Student: What chemical problem does this site pose?

Tutor: The target, a DUF4145 domain-containing protein from Streptosporangiaceae, presents a largely helical surface with hydrophobic side chains among many charged ones, mostly acidic. A binder has to cover the greasy parts without leaving buried charges unpaired. Every structure and change in binding discussed here is a prediction, not a measurement.

Student: The target sequence is MQIWPARTIRELPSEVPEPIRDRFQEGSRCEGAAAYRGAAAMYRAAVEELCKERGATNYKLYDKIEELRGQLDGDLIFDLHETRMLGNDSVHDGLTYSPEEVANVAELIVEMTQTLYIEPAKKAAMREARKQRREAHKNGESPADS

The starting minibinder is MSREERREEFIERLEEALEKLRPVTAAFSKYYEELEDEADDDDDDRELLRILLIIIIGLMRAYRALRKLKKRLEAQ

Here is the predicted structure of the unmutated complex.
């Protein structure tokens, strides 16, 4: 599938649920068109969809992220709040959303989705491989032979 | 001390910094949210929110940079 019309549209891999990817891709299209307020809004919507996918139900994004605190590790909770705060209109009093700030939000979303969706799938595969190696060692090699 | 030993000691300092920054940033963020929920169009409240936000953003950027530096040093 070709990406049209922009050649540099950001994408998330298929392991990331579609509601998150859909918002993120719309944010990326806005970014490519230099519509930075729109890009920031869509990237924040992607983060909100991410929180909902993880089970958060509170109305405010701050409270959604805090709802996930017991479920997600502290670094990830910190990243979610960073994306929330970087998109805050109070920081951008006046005109406000620079290309660099929008790109930073997009990169944080990519990193968070790697942690939440891609790395767990990779770890599960590695855990299975280690389990199979451990079973092979148990059957063919004994630590007590020294 | 060897270069490797200095690197390993510095990684420990990075871990300590990260552990200390998390609760501080969370406390500032919590206070910001509470004040924002209550804020009127009052100049004093607006100035407090602005100062807090500058501090919070700085803390978050430092935290991310420290995490990235730690990961880079650990990969060496």
């Amino acid at each position: 599938m070709q990406i049209w019309p922009a050649r540099t549209i950001r994408e998330l891999p298929s392991e990331v649920p579609e509601p998150i990817r859909d918002r993120f891709q719309e944010g990326s299209r806005c970014e490519g068109a230099a519509a930075y307020r729109g890009a920031a809004a869509m990237y924040r919507a992607a983060v909100e969809e991410l929180c909902k996918e993880r089970g958060a139900t509170n109305y405010k994004l701050y409270d959604k992220i805090e709802e996930l605190r017991g479920q997600l590790d502290g670094d990830l909770i910190f990243d979610l709040h960073e994306t929330r705060m970087l998109g805050n209109d109070s920081v951008h009093d006046g005109l406000t959303y620079s290309p660099e700030e929008v790109a930073n939000v997009a990169e944080l979303i990519v990193e968070m989705t790697q942690t939440l969706y891609i790395e767990p799938a990779k770890k599960a595969a590695m855990r299975e491989a280690r389990k199979q190696r451990r079973e092979a060692h148990k059957n063919g090699e004994s630590p007590a032979d020294s | 001390m060897s270069r490797e030993e200095r690197r390993e000691e510095f990684i420990e300092r990075l871990e300590e910094a990260l552990e200390k920054l998390r609760p501080v940033t969370a406390a500032f963020s919590k206070y910001y949210e509470e004040l924002e929920d209550e804020a009127d169009d009052d100049d004093d409240d607006r100035e407090l929110l602005r100062i807090l936000l500058i501090i919070i953003i700085g803390l978050m950027r430092a935290y991310r940079a420290l995490r990235k530096l730690k990961k880079r040093l650990e990969a060496q």

How do they meet?

Tutor: Two binder helices lie against target F78, M85, L86 and V91, while binder arginines pair with target D75, D79 and E82. This design is our reference until a better one replaces it.

Student: What does K30Y/E33W/Y63M do to the binder?

Tutor: It is predicted to bind far worse. In helix 1, E33 pairs with target K60 and R84, and K30 grazes target Y62; in helix 2, Y63 hydrogen-bonds to target D75 and rests on F78. The new design has no reliable pose, and no single replacement can be blamed.

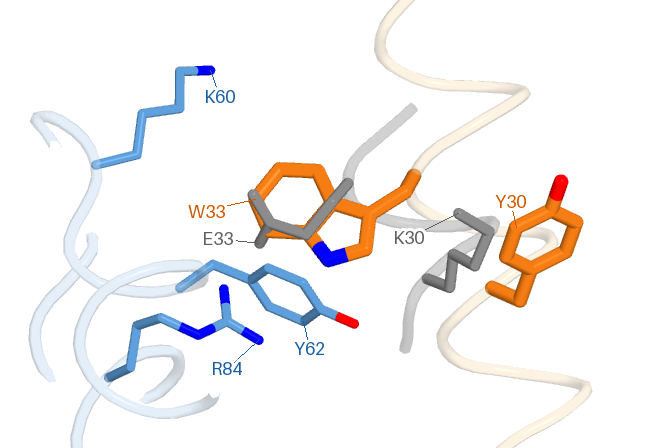
E33W and K30Y near target K60, Y62 and R84, with old side chains gray, new ones orange and target residues blue. These views use one predicted model apiece and draw its polar contacts as dashes; some don't hold up in repeat predictions, and the text doesn't count them.

Student: What about L59N, in helix 2?

Tutor: Predicted binding is about the same. The leucine only brushes target F78 and the asparagine has no lasting contact, so this position seems peripheral. The reference stays.

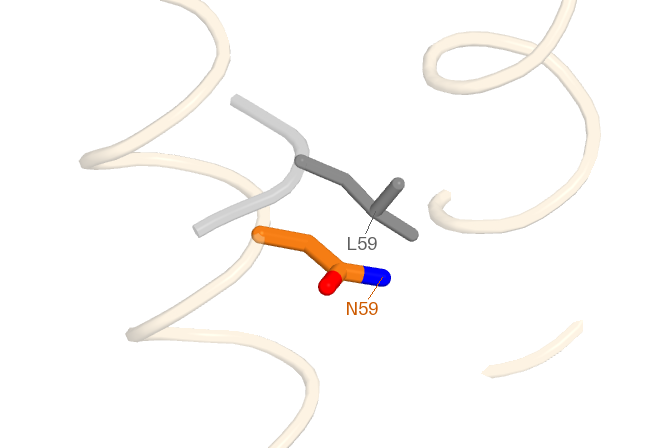
L59N, with no target residue close enough to draw.

Student: And L53Q, on the same helix?

Tutor: It is level by the score and is not kept. Glutamine preserves the leucine's packing against target M85 and V91 and adds a hydrogen bond to the M85 backbone. The cost of taking an amide out of water may cancel that bond's benefit.

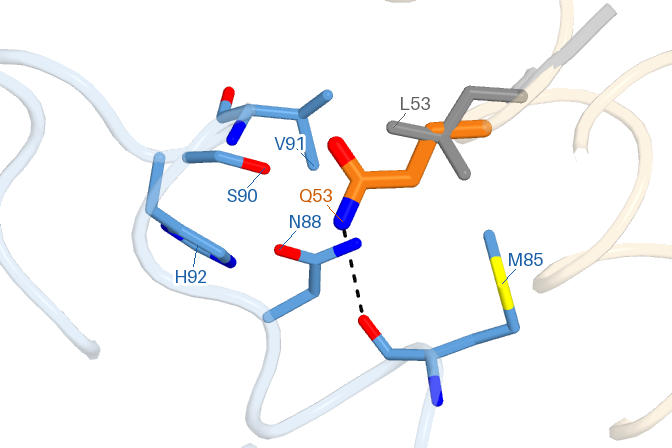
L53Q beside target M85, V91 and H92.

Student: How does M60H/R61V/R67N fare?

Tutor: No real change in affinity is expected, so the reference stands. Like the methionine, binder H60 lies against target F78, H81 and E82, though it misses M85. Valine gives up only glancing contacts, but asparagine loses R67's salt bridges to target D75 and D79. Either those are dispensable or another replacement compensates.

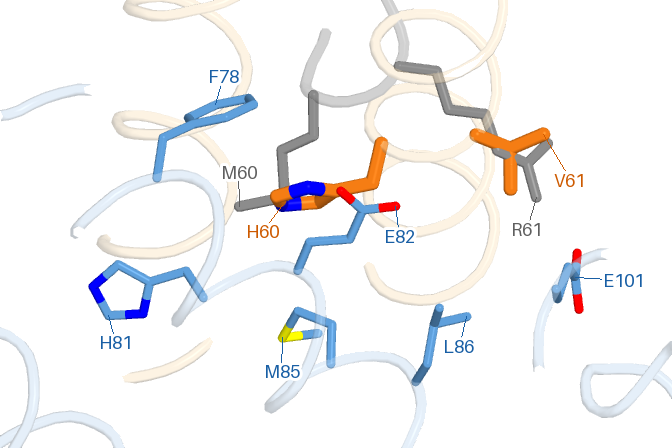
M60H and R61V near target F78, H81, E82, M85 and L86.

Student: What happens with M60F?

Tutor: It is predicted to improve binding and becomes the reference. Phenylalanine meets the same target residues as methionine: F78, H81, E82 and M85. A rigid, flat ring probably fills this space more snugly than a flexible chain. Binder Y32 also gains packing on target V91.

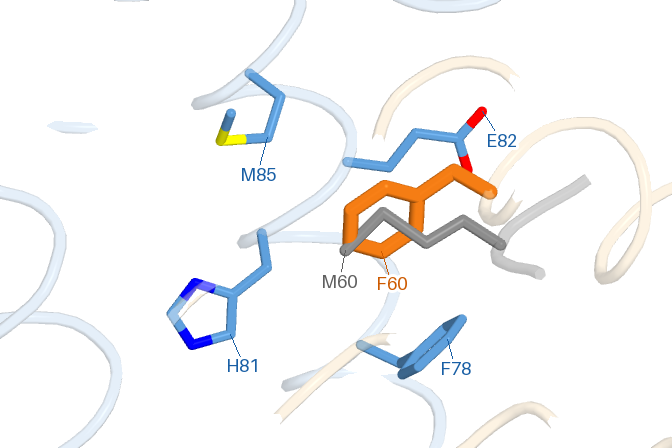
M60F among target F78, H81, E82 and M85.

Student: And E33I/F60W/R61H?

Tutor: That is a large predicted loss, with no trustworthy pose. It removes the salt bridges from binder E33 to target K60 and R84, and one that binder R61 now makes with target E101. Tryptophan may also be too bulky at position 60, but these effects cannot be separated.

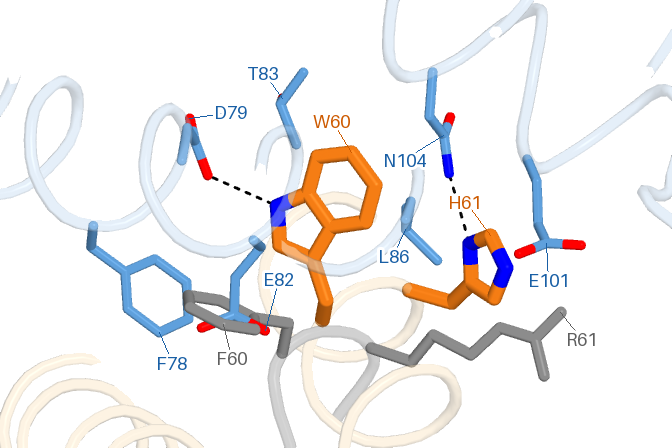
F60W and R61H near target F78, E82, L86 and E101.

Student: What does R22M do in helix 1?

Tutor: Predicted binding hardly moves, and the reference holds. Arginine bonds to the backbone of target G74, pairs with D75 and lies on F78; methionine simply packs against D75 and F78. The polar links seem worth little, perhaps because water competes for them.

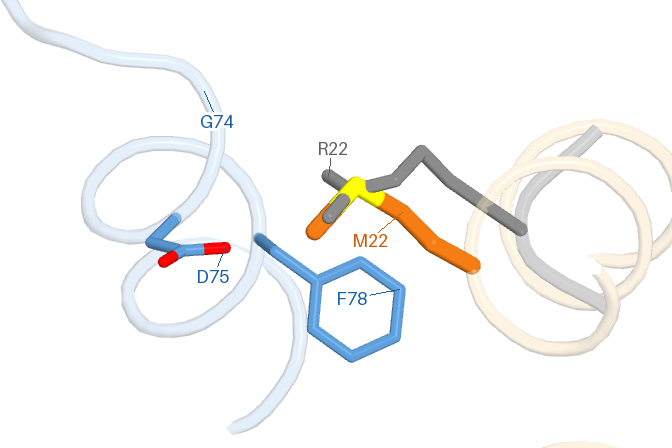
R22M beside target G74, D75 and F78.

Student: What about E33L?

Tutor: It ties by the score and is not adopted. Leucine still touches target Y62 but cannot pair with target K60 or R84. Those salt bridges appear dispensable here, though new contacts, such as binder Y32's hydrogen bond to target S90, may offset them.

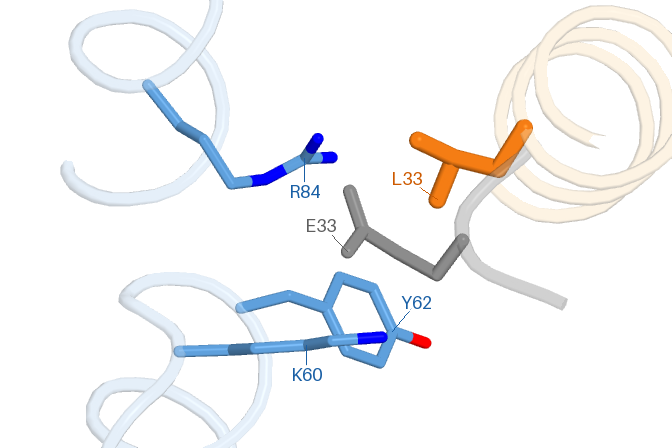
E33L near target K60, Y62 and R84.

Student: How does Y32W/E36Q/R50E compare?

Tutor: It is expected to reduce affinity. Binder Y32 packs against target M85 and V91 and hydrogen-bonds to N88, whereas tryptophan merely skims N88 and S90. Glutamine loses E36's bond to target S90, and glutamate puts a negative charge where R50 approaches target D93. Any of these could contribute.

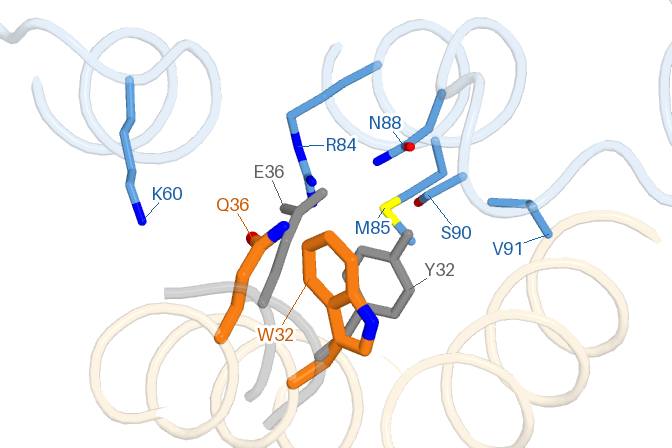
Y32W and E36Q near target M85, N88, S90 and V91.

Student: And L49G, in helix 2?

Tutor: The prediction is essentially unchanged, as is the reference. Glycine loses the leucine's contact with target V91, but binder I57 now reaches that valine, which may make up for it.

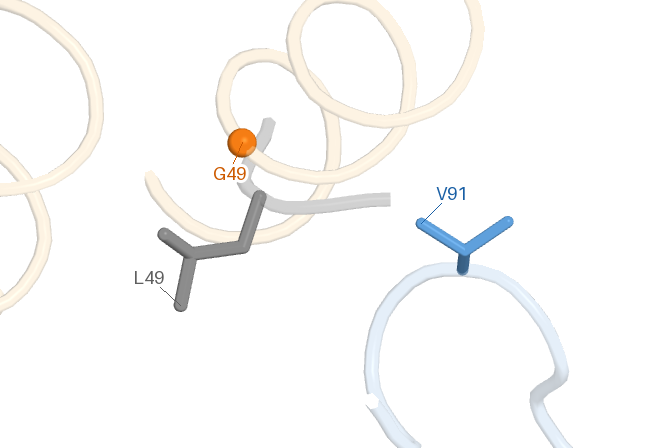
L49G beside target V91.

Student: What comes of Y32K/F60V/R61Y?

Tutor: It is far inferior by the score and yields no dependable pose. It removes the binder's rings against target M85, V91 and F78, along with R61's salt bridge to target E101. Lysine and the small valine plausibly cover that hydrophobic surface poorly, but neither is tested alone.

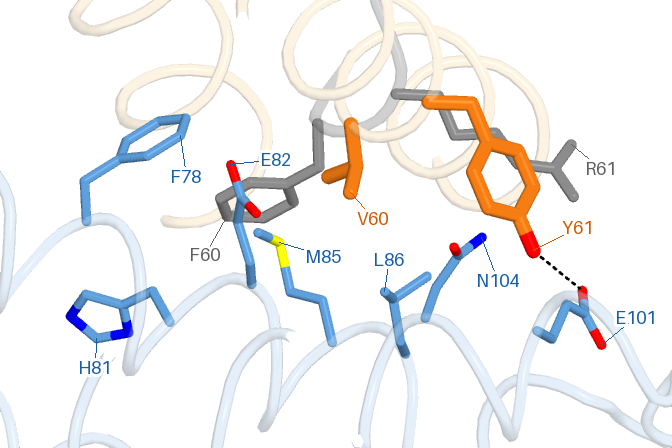
F60V and R61Y near target F78, H81, E82 and E101.

Student: What about L53Y?

Tutor: This is a predicted gain, and the new reference. Tyrosine contacts target M85, V91 and H92, just as leucine does by this stage. Since glutamine brings no benefit here, the broad ring probably helps by covering them more fully. Binder I57 also gains packing on target M85.

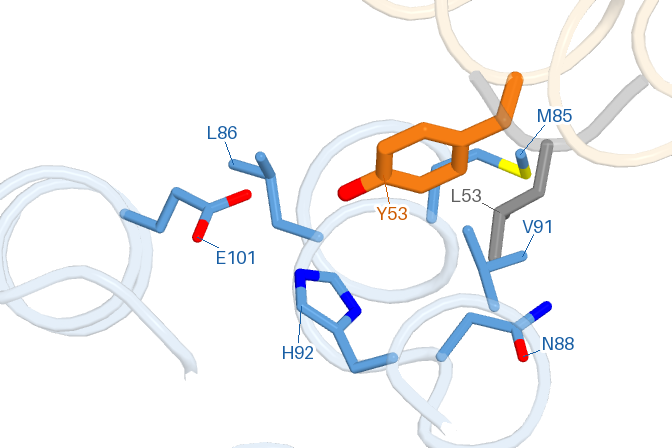
L53Y against target M85, V91 and H92.

Student: And R22M/A26Y/Y32F, all in helix 1?

Tutor: The design is predicted to bind better, and all three replacements carry forward. Where alanine scarcely reaches target F78, Y26 packs on F78 and H81 and hydrogen-bonds to target R69. F32 trades the tyrosine's bond to target N88 for packing, and keeps M85 and V91. M22 stays on target F78 without the D75 salt bridge. R22M alone was neutral earlier, and Y26's new contacts make it a tempting explanation, but its effect is not isolated.

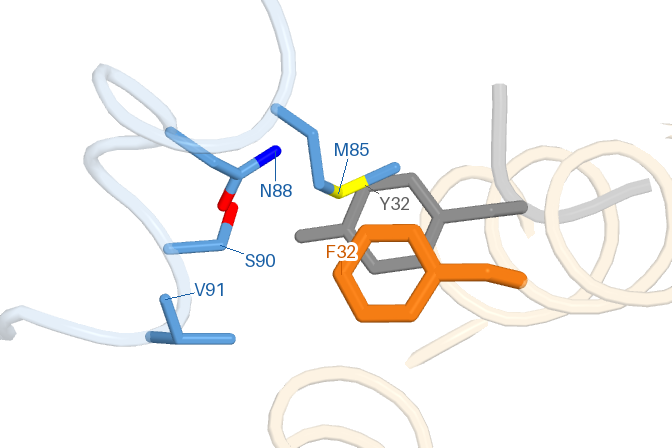
Y32F near target M85, N88, S90 and V91.

Student: What does F60L do?

Tutor: It is predicted to impair binding severely. Leucine touches target F78, H81 and E82 just as phenylalanine does, so the identity of its partners does not explain the drop. However, binder Y26 loses target H81 and binder I57 loses target L86, suggesting that the ring's shape supports the surrounding packing.

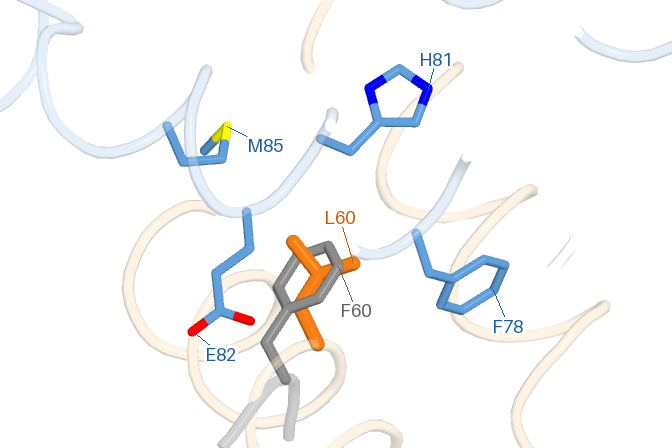
F60L among target F78, H81, E82 and M85.

Student: How about its neighbour, with R61L?

Tutor: That is predicted to bind worse. In this reference the arginine pairs with target E100, while leucine only grazes target E82. Positive charge seems useful beside these acids. The earlier design containing R61V held level, but there the arginine had no salt bridge to lose.

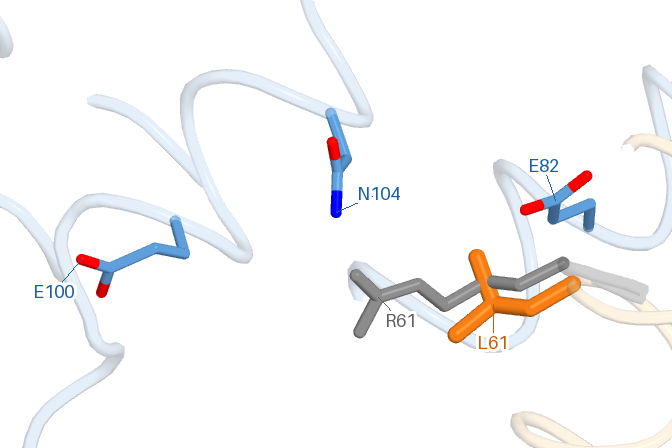
R61L near target E82, E100 and N104.

Student: And R46K, in helix 2?

Tutor: It is predicted to be neutral and is not kept. Arginine makes only marginal contact with target D93 and lysine makes none consistently, so a swap that preserves charge has little to disturb.

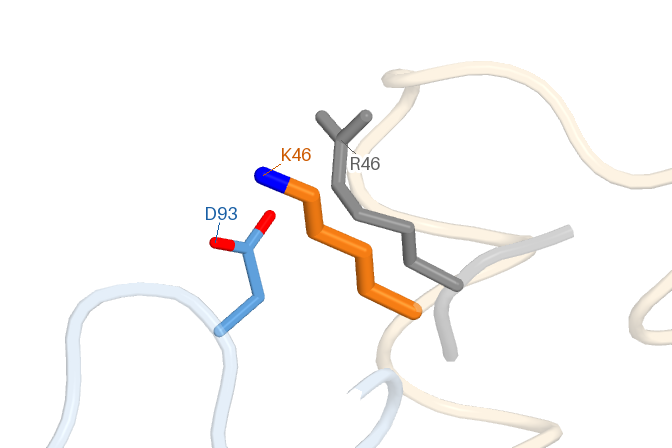
R46K near target D93.

Student: What happens with R64M?

Tutor: It is inferior by the score. Arginine forms a salt bridge with target E82 while resting against L108. Methionine is also long, yet only brushes those residues and target D79 and E111, so charge probably matters in this acidic patch. Binder Y26 loses its bond to target R69 too.

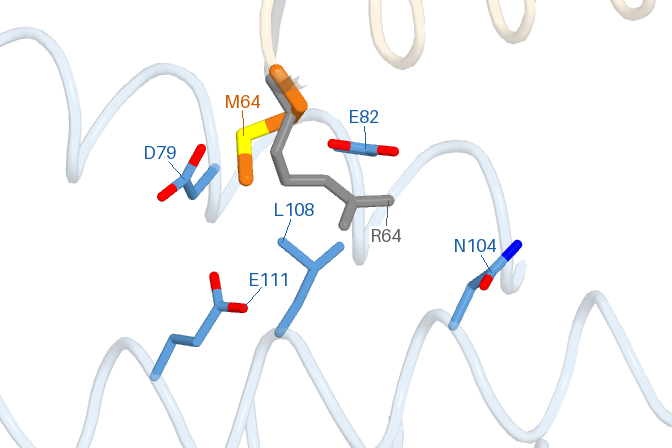
R64M near target D79, E82, L108 and E111.

Student: And E36H, in helix 1?

Tutor: Expected affinity is much the same, so the reference remains. Histidine keeps the glutamate's hydrogen bond and packing with target S90 but drops its bond to N88. A negative charge appears unnecessary here.

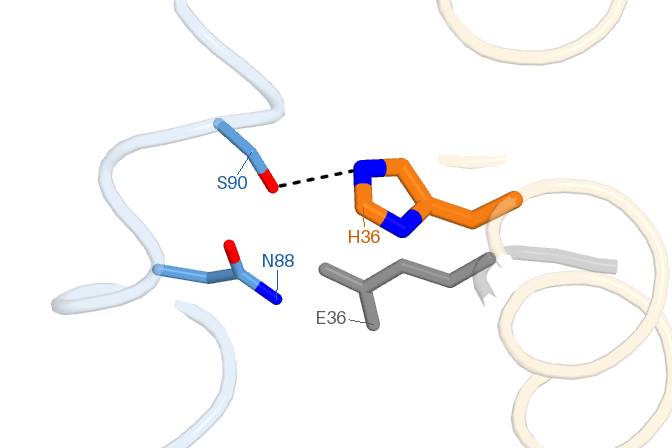
E36H beside target N88 and S90.

Student: Which design is best overall?

Tutor: The one carrying R22M/A26Y/Y32F/L53Y/M60F, which is predicted to bind far better than the start, with a confidently modelled interface. Its sequence is MSREERREEFIERLEEALEKLMPVTYAFSKYFEELEDEADDDDDDRELLRILYIIIIGLFRAYRALRKLKKRLEAQ

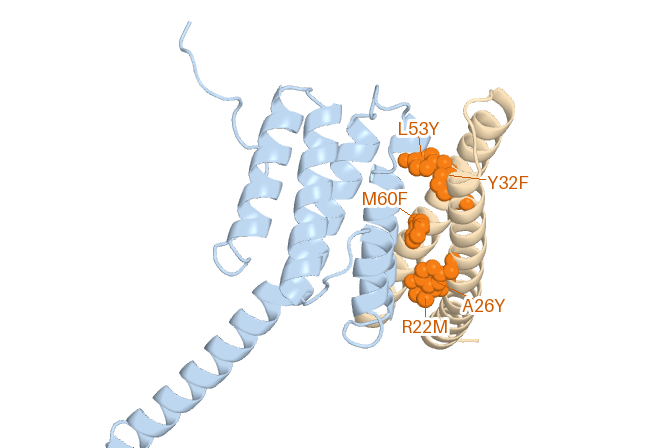
The final complex, with the target pale blue, the binder pale orange and side chains that differ from the start as orange spheres.

Student: So what does this target want from a binder?

Tutor: The predictions favor aromatic rings over its hydrophobic patches and positive charges beside its acids. The clearest preferences are phenylalanine at binder position 60, against target F78, H81 and E82, and tyrosine at 53, against target M85, V91 and H92, with a hydrogen bond to E101 in the final model. Binder Y26 and F32 extend this cover, though their support comes only as a group with M22, and I56 and I57 complete the packing on target M85. Arginine is favored at binder positions 61 and 64, facing target E100 and E82.

Binder positions 22, 33, 36, 46, 49 and 59 tolerate the single replacements tried. The predictions argue against leucine at 60 and against trading R61 or R64 for hydrophobic side chains. Tryptophan or valine at 60, and tryptophan or lysine at 32, are also suspect, although they appear only in combinations.